Side-chain replacements in a minibinder against a bacterial CYTH domain-containing protein

The target is a CYTH domain-containing protein from bacteria.

Target sequence: MAKEIERKFLVKDLNFISQAEAAVSIRQAYISADPDATVRIRIRGKEAFLTVKGRNSGAIRDEWEYPVPVTDAEEMARRLCGGFAIDKTRYIVDHLGWKWEVDLFHGHHEGLILAEIEMPSADSNPPLPPFIGPEVTGDPRYYNSTLSRK

Starting binder sequence: SLEKKIRVLKFGLDYLLDVRRRVRAIRAAGGRPYNEFGEYYPSDEEIARAYAESQRSLARVEAEYRASQ

Computed backbone of the complex, before any changes:
Amino acid sequence: MAKEIERKFLVKDLNFISQAEAAVSIRQAYISADPDATVRIRIRGKEAFLTVKGRNSGAIRDEWEYPVPVTDAEEMARRLCGGFAIDKTRYIVDHLGWKWEVDLFHGHHEGLILAEIEMPSADSNPPLPPFIGPEVTGDPRYYNSTLSRK
Amino acid sequence: SLEKKIRVLKFGLDYLLDVRRRVRAIRAAGGRPYNEFGEYYPSDEEIARAYAESQRSLARVEAEYRASQ
Repeated sequence: MAKEIERKFLVKDLNFISQAEAAVSIRQAYISADPDATVRIRIRGKEAFLTVKGRNSGAIRDEWEYPVPVTDAEEMARRLCGGFAIDKTRYIVDHLGWKWEVDLFHGHHEGLILAEIEMPSADSNPPLPPFIGPEVTGDPRYYNSTLSRK
Repeated sequence: SLEKKIRVLKFGLDYLLDVRRRVRAIRAAGGRPYNEFGEYYPSDEEIARAYAESQRSLARVEAEYRASQ
């Protein structure tokens, strides 16, 4: 089990695209959005995963993740979830040694761009790239569970 | 790798053209070019600026790749 310390931001311009060193397609669907037993299908690039998460107990959350065939993930999402509610391209941008994940949402959330930075400690102070807009850390409107609702 | 970066930049250029097409279609239909969170879709000027910057980055990386062959 791992604890994430991260900050989340809206993005105010598209110039991050010219700075990206990697991009990967991500599609996600939830078989169960129950916070006590979340079950998620994710296709990332050419790989697919089934993830089961328990409820947070303080800073800790049980997690089991299993690679699955992409075709099974596509079928499960179609038959059990009504398709993938999240469809995004994740860009990786290195800014002054810090690795930023910039997610461009497609389909239902077209136009939404979110940037995230995972930090080694709560007192880290990464320099913000110029494309970063307002901080939305902890705003439930931008949780994956919220964004996964149709 | 320089090859990977070239592919990423080409994908980004294609994305910018697709965004321009979609936003123009929304505006032409009389729609409001806002996402469901009330955020603006980019203007033509913003898209053109990002496209030009990405083209310059691609040219730079392609030249570097050719010099490394």

All structures and binding effects here are computed with a model rather than measured.

Mutant 1. Carrying F37R, the binder is predicted to be weaker than the starting design, which serves as the parent sequence. F37 lies in the binder's loop and rests against target H109, L112 and L147. With arginine there, the model finds no reliable binding mode, perhaps because a charged group suits this largely nonpolar patch poorly.

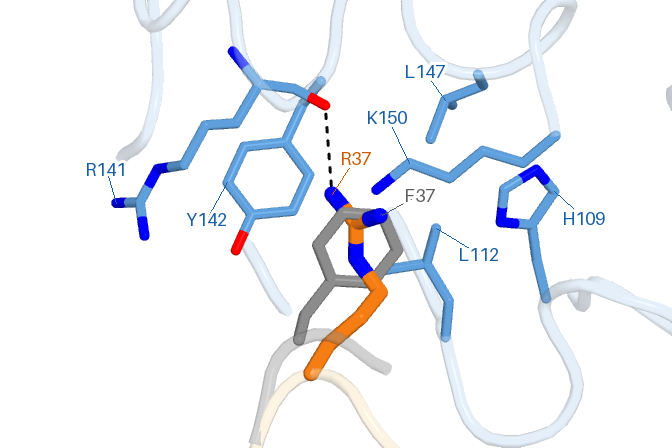
F37R near target H109, L112, Y142 and L147, with the old side chain gray, the new one orange and target residues blue. The close-ups each come from a single predicted structure, whose polar contacts are dashed; the description keeps to bonds found in a majority of the models.

Mutant 2. The S54W change is predicted to hurt binding badly. S54, in the binder's second helix, sits against target S18, and the tryptophan mutant cannot be placed with confidence. An indole ring is probably too large for so close an approach.

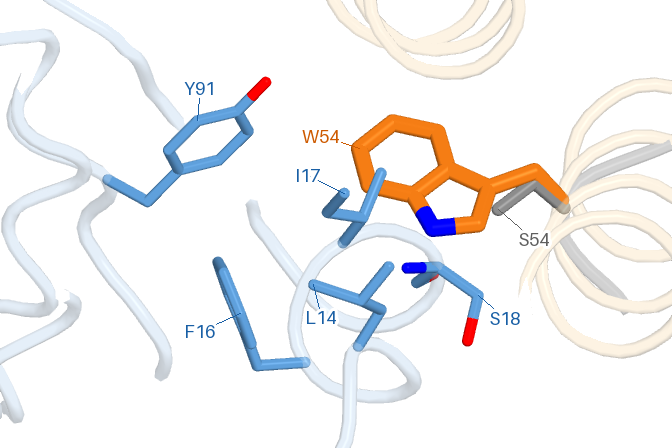
S54W laid onto the parent's pose, with target L14, F16, I17, S18 and Y91.

Mutant 3. Once S54T is in the sequence, affinity is expected to be higher. Threonine meets target S18 just as serine does. It keeps the hydroxyl and adds a methyl group, which may fill the space more snugly without the bulk of tryptophan. S54T joins the parent sequence.

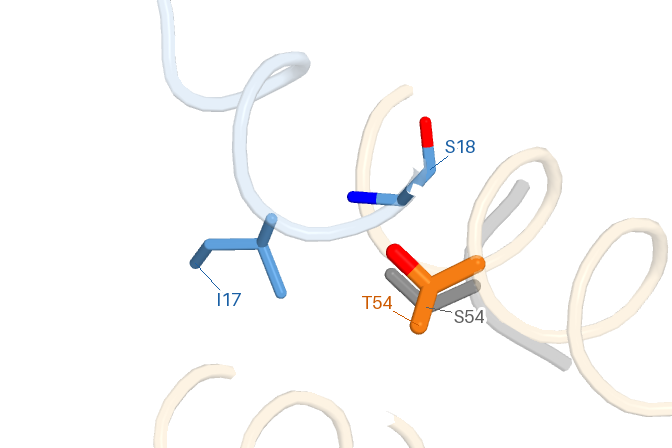
S54T beside target I17 and S18.

Mutant 4. With S57V, the modelled affinity stays about where it was. S57, in the binder's second helix, lies against target S18 and hydrogen-bonds to its backbone, whereas valine only grazes it. A hydrogen bond appears between binder E39 and target Y142 and may offset the loss. The parent sequence keeps serine.

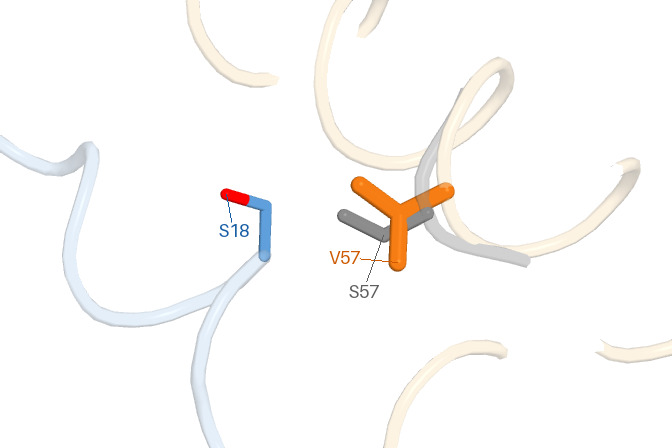
S57V beside target S18.

Mutant 5. Carrying E36T, the binder is predicted to be little different from the parent sequence. The loop glutamate hydrogen-bonds to target H109, while the shorter threonine just brushes H108 and H109. That bond seems to contribute little, and the replacement is not kept.

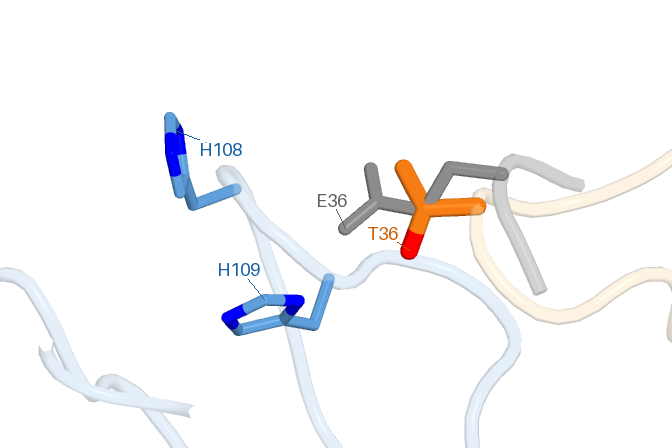
E36T near target H108 and H109.

Mutant 6. The L16Y change greatly hurts computed binding. L16, in the binder's first helix, nestles against target L14 and I17, and tyrosine leaves the model without a dependable pose. A large ring with a polar tip probably fits these aliphatic neighbours poorly.

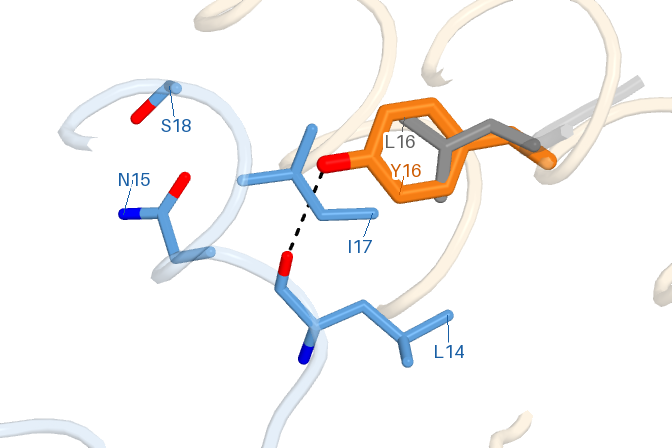
L16Y with target L14, N15, I17 and S18.

Mutant 7. Once Y15D is in the sequence, predicted affinity is much higher. Y15, in the binder's first helix, leans on target I17 and L104, whereas aspartate hydrogen-bonds to target T89 and Y91. A short carboxylate is a good acceptor for their hydroxyls, which plausibly explains the gain. The surroundings also shift: binder R22 now touches and hydrogen-bonds to target H106, and binder F11 reaches target A23. Binder V8 and F11 leave target Y91, and binder E36 loses its bond to target H109. Y15D is carried forward.

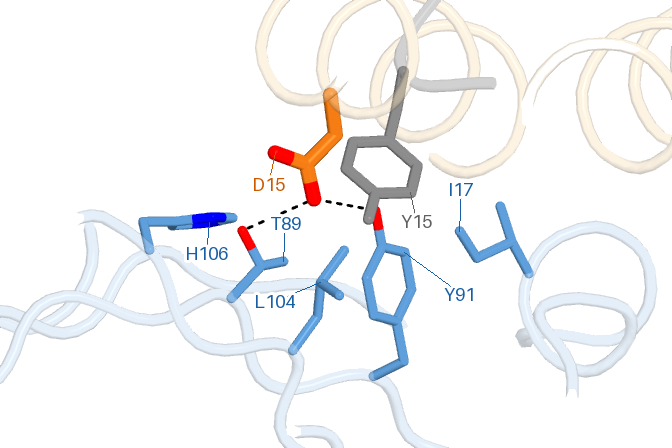
Y15D among target I17, T89, Y91, L104 and H106.

Mutant 8. With F37I, the computed affinity for the target falls. In the current parent sequence, the loop's F37 lies against target R141 and Y142. Isoleucine instead makes a hydrogen bond to Y142 through its backbone, while binder E39 and Y41 lose contact with target L10 and G111, respectively. Being hydrophobic is apparently not enough here, and the broad ring may matter.

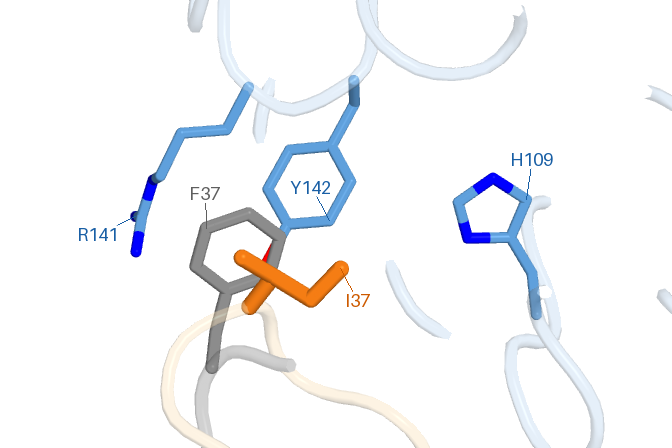
F37I near target H109, R141 and Y142.

Mutant 9. Carrying F37S, the binder is expected to be weaker than the parent sequence. Serine gives up the ring's contacts with target R141 and Y142 and finds no lasting partner, and binder E39 leaves target L10. New contacts from binder V19 to target L104 and binder Y34 to target L112 do not compensate. The loop again seems to need its ring.

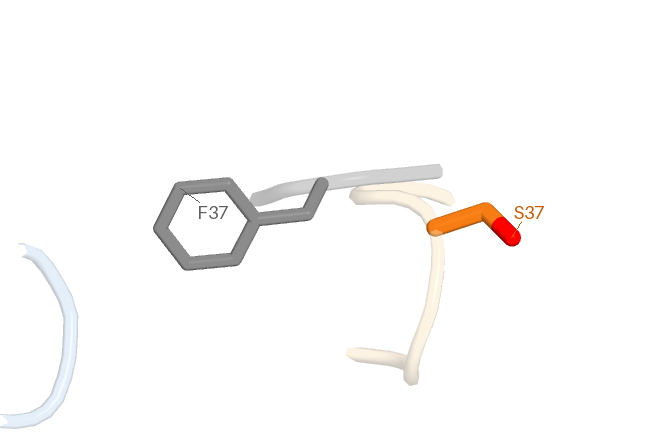
F37S with the old binder laid onto the new pose and no target residue close enough to draw.

Mutant 10. The F11E change hurts binding in the model. F11, in the binder's first helix, covers target A23 and T89, while glutamate only skims A23 and Y91. Binder E36 regains its hydrogen bond to target H109, but the lost nonpolar packing probably counts for more.

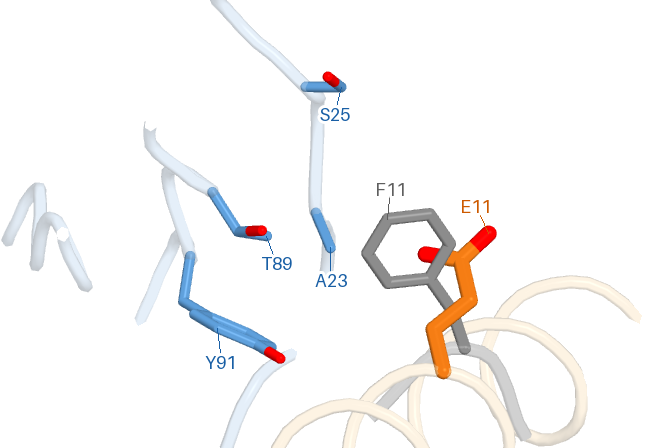
F11E with target A23, S25, T89 and Y91.

Mutant 11. Once V8R is in the sequence, affinity is predicted to be far lower. V8, in the binder's first helix, fits against target A20, E21 and A22, and arginine yields no trustworthy complex. Although target E21 offers an opposite charge, there may be too little room for a long side chain.

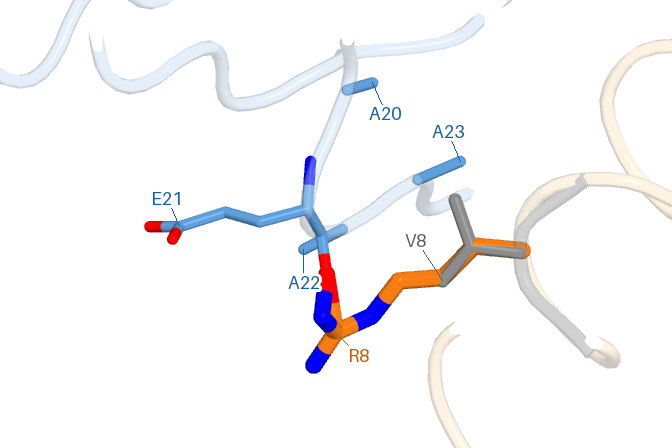
V8R beside target A20, E21, A22 and A23.

Mutant 12. With V8K, the modelled affinity falls steeply. Lysine replaces the same valine facing target A20 to A22, and again the model cannot settle on a pose. Together, the two mutants suggest that this spot suits a compact nonpolar residue better than a long, positively charged one.

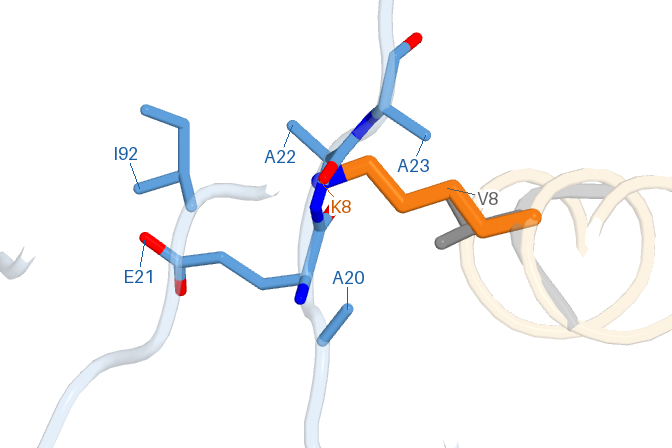
V8K laid onto the parent's pose, with target A20 to A23 and I92.

Mutant 13. Carrying K5R, the binder is predicted to be about as strong as the parent sequence. K5, in the binder's first helix, has no persistent partner, whereas arginine hydrogen-bonds to the backbone of target A20 and lies along E21. Meanwhile binder E39 loses contact with target L10. These changes may cancel, and lysine stays.

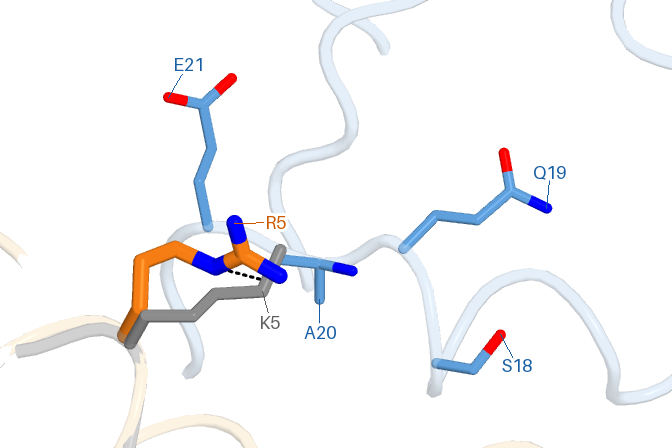
K5R near target S18, Q19, A20 and E21.

Mutant 14. The L16I change is computed to hurt binding severely. Leucine spans target L14 and I17, but isoleucine reaches only I17, and binder R22 loses both its packing and its hydrogen bond with target H106. Since tyrosine also fares badly, the site probably depends on the particular shape of leucine, which branches farther from the backbone than its isomer.

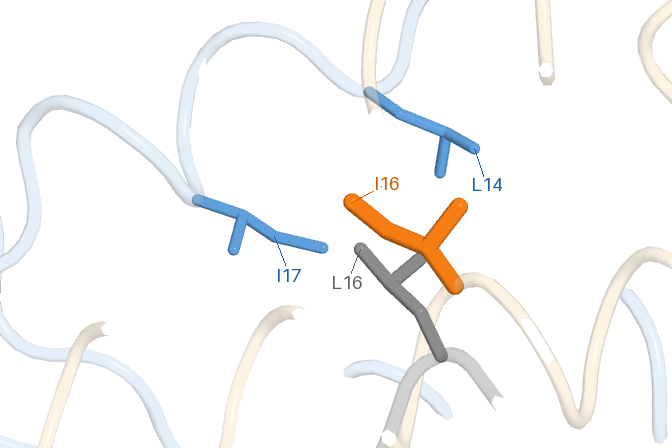
L16I beside target L14 and I17.

Mutant 15. Once A50L is in the sequence, expected affinity is much lower. A50, in the binder's second helix, touches target L14, and leucine reaches N15 as well. Binder K4 and F11 also gain contacts with target A22 and S25, respectively. However, binder T54 parts from target S18, and binder R22 loses its hydrogen bond to target H106. The extra bulk may lever the binder out of position.

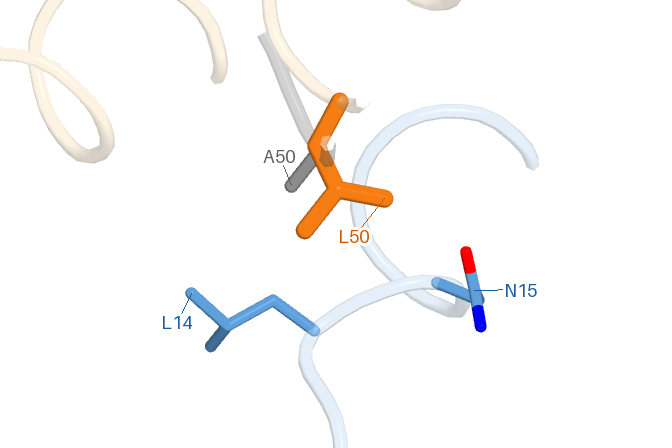
A50L beside target L14 and N15.

Mutant 16. With E39I, the predicted affinity of the binder for the target rises. The loop glutamate rests on target L10, while isoleucine only lightly touches L10, G111 and L112. Binder E36 recovers its hydrogen bond to target H109, and binder Y41 leaves target G111. These contacts do not clearly explain the gain, though removing a charge beside leucines may help. E39I enters the parent sequence.

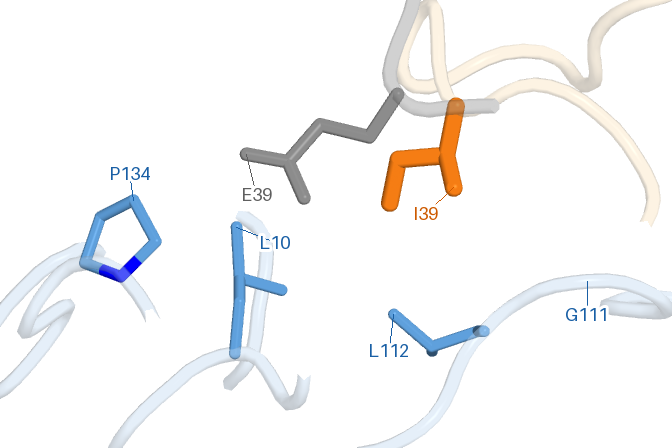
E39I among target L10, G111, L112 and P134.

Mutant 17. Carrying T54A, the binder is predicted to be far weaker than the parent sequence. Alanine still touches target S18, but binder S57, N35 and E36 lose their hydrogen bonds to target S18, E110 and H109, respectively. New contacts, including a hydrogen bond from binder E53 to target S18, do not make up the difference. Threonine's branched, hydroxyl-bearing side chain may seat the helix in a way that alanine cannot.

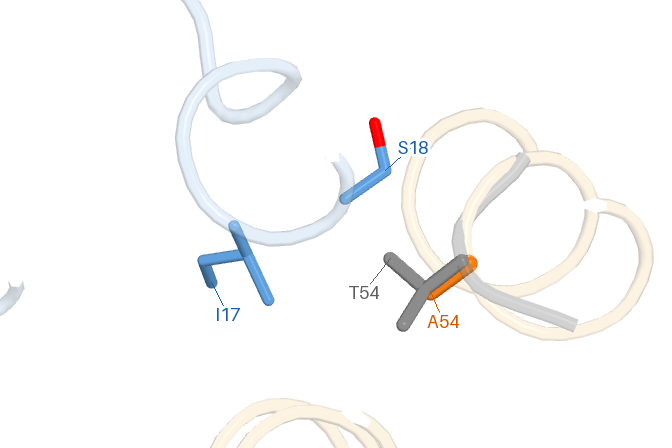
T54A beside target I17 and S18.

Mutant 18. The K5R change, made on the parent sequence that now includes E39I, is predicted to hurt binding. Here binder K5 forms a salt bridge with target E21. Arginine exchanges it for packing against E21 and a hydrogen bond to the target's A20 backbone, and binder F37 slips off target L147. A previously neutral replacement may be costly now because there is a salt bridge to lose.

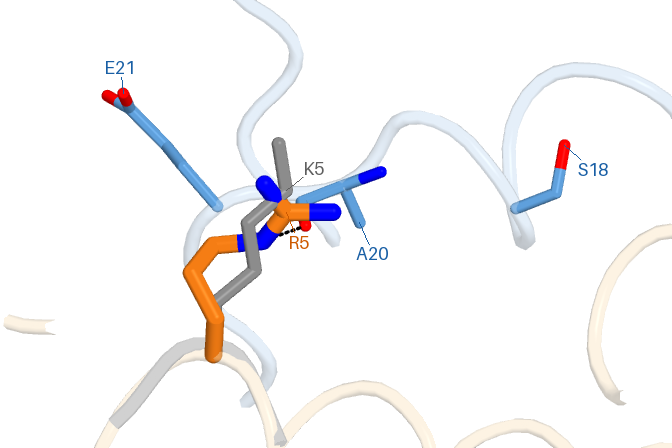
K5R near target S18, A20 and E21.

Mutant 19. Once I26N is in the sequence, computed affinity is far lower. I26, in the binder's first helix, presses against target E110, while asparagine makes no stable contact. Binder N35 and Y41 also let go of E110, and binder E36 loses its bond to target H109, although binder F37 and I39 gain contacts. Isoleucine may help organize the helix and loop around target E110.

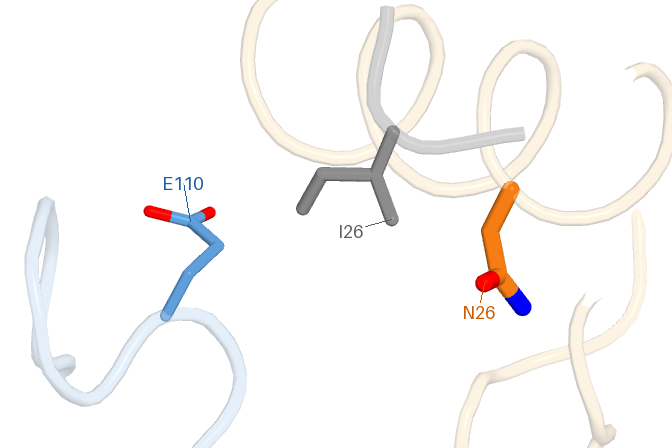
I26N beside target E110.

The best design overall is mutant 16, which carries Y15D, E39I and S54T. It is predicted to bind far better than the starting design, and its interface is modelled with confidence.

Final binder sequence: SLEKKIRVLKFGLDDLLDVRRRVRAIRAAGGRPYNEFGIYYPSDEEIARAYAETQRSLARVEAEYRASQ

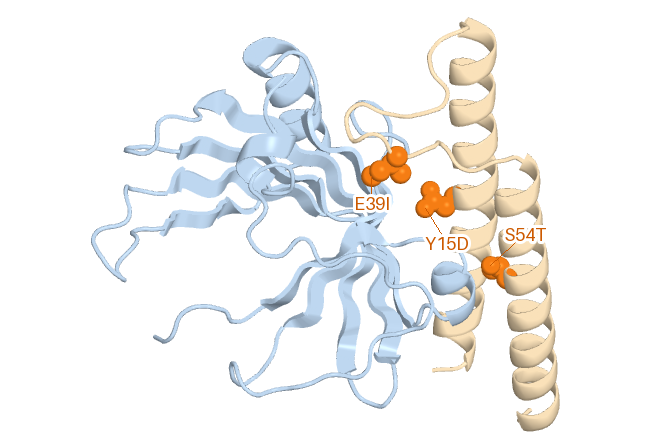
The whole final complex, with the target pale blue, the binder pale orange and the side chains that differ from the start as orange spheres.

In the binder's first helix, the predictions favor closely fitted nonpolar side chains around a polar anchor. That anchor is D15, which accepts hydrogen bonds from target T89 and Y91. Around it, they favor a compact valine at position 8 against target A20 to A22, phenylalanine at 11 over target A23 and T89, leucine at 16 across target L14 and I17, and isoleucine at 26 against target E110. Binder K5 and R22 add salt bridges to target E21 and E110, respectively, although no mutant tests R22 directly.

In the binder's loop, the predictions favor phenylalanine at 37, facing target L112, Y142 and L147, and isoleucine over glutamate at 39. In the second helix they favor small residues, with alanine at 50 against target L14 and threonine at 54 against target S18. Binder positions 36 and 57 each tolerate the replacement tried there.

The predictions argue against long, positively charged side chains at binder position 8, large ones at 50 or 54, and trimming 54 to alanine. They also disfavor polar replacements for the nonpolar residues at 11, 26 and 37, and a change of shape at 16, even one as modest as leucine to isoleucine.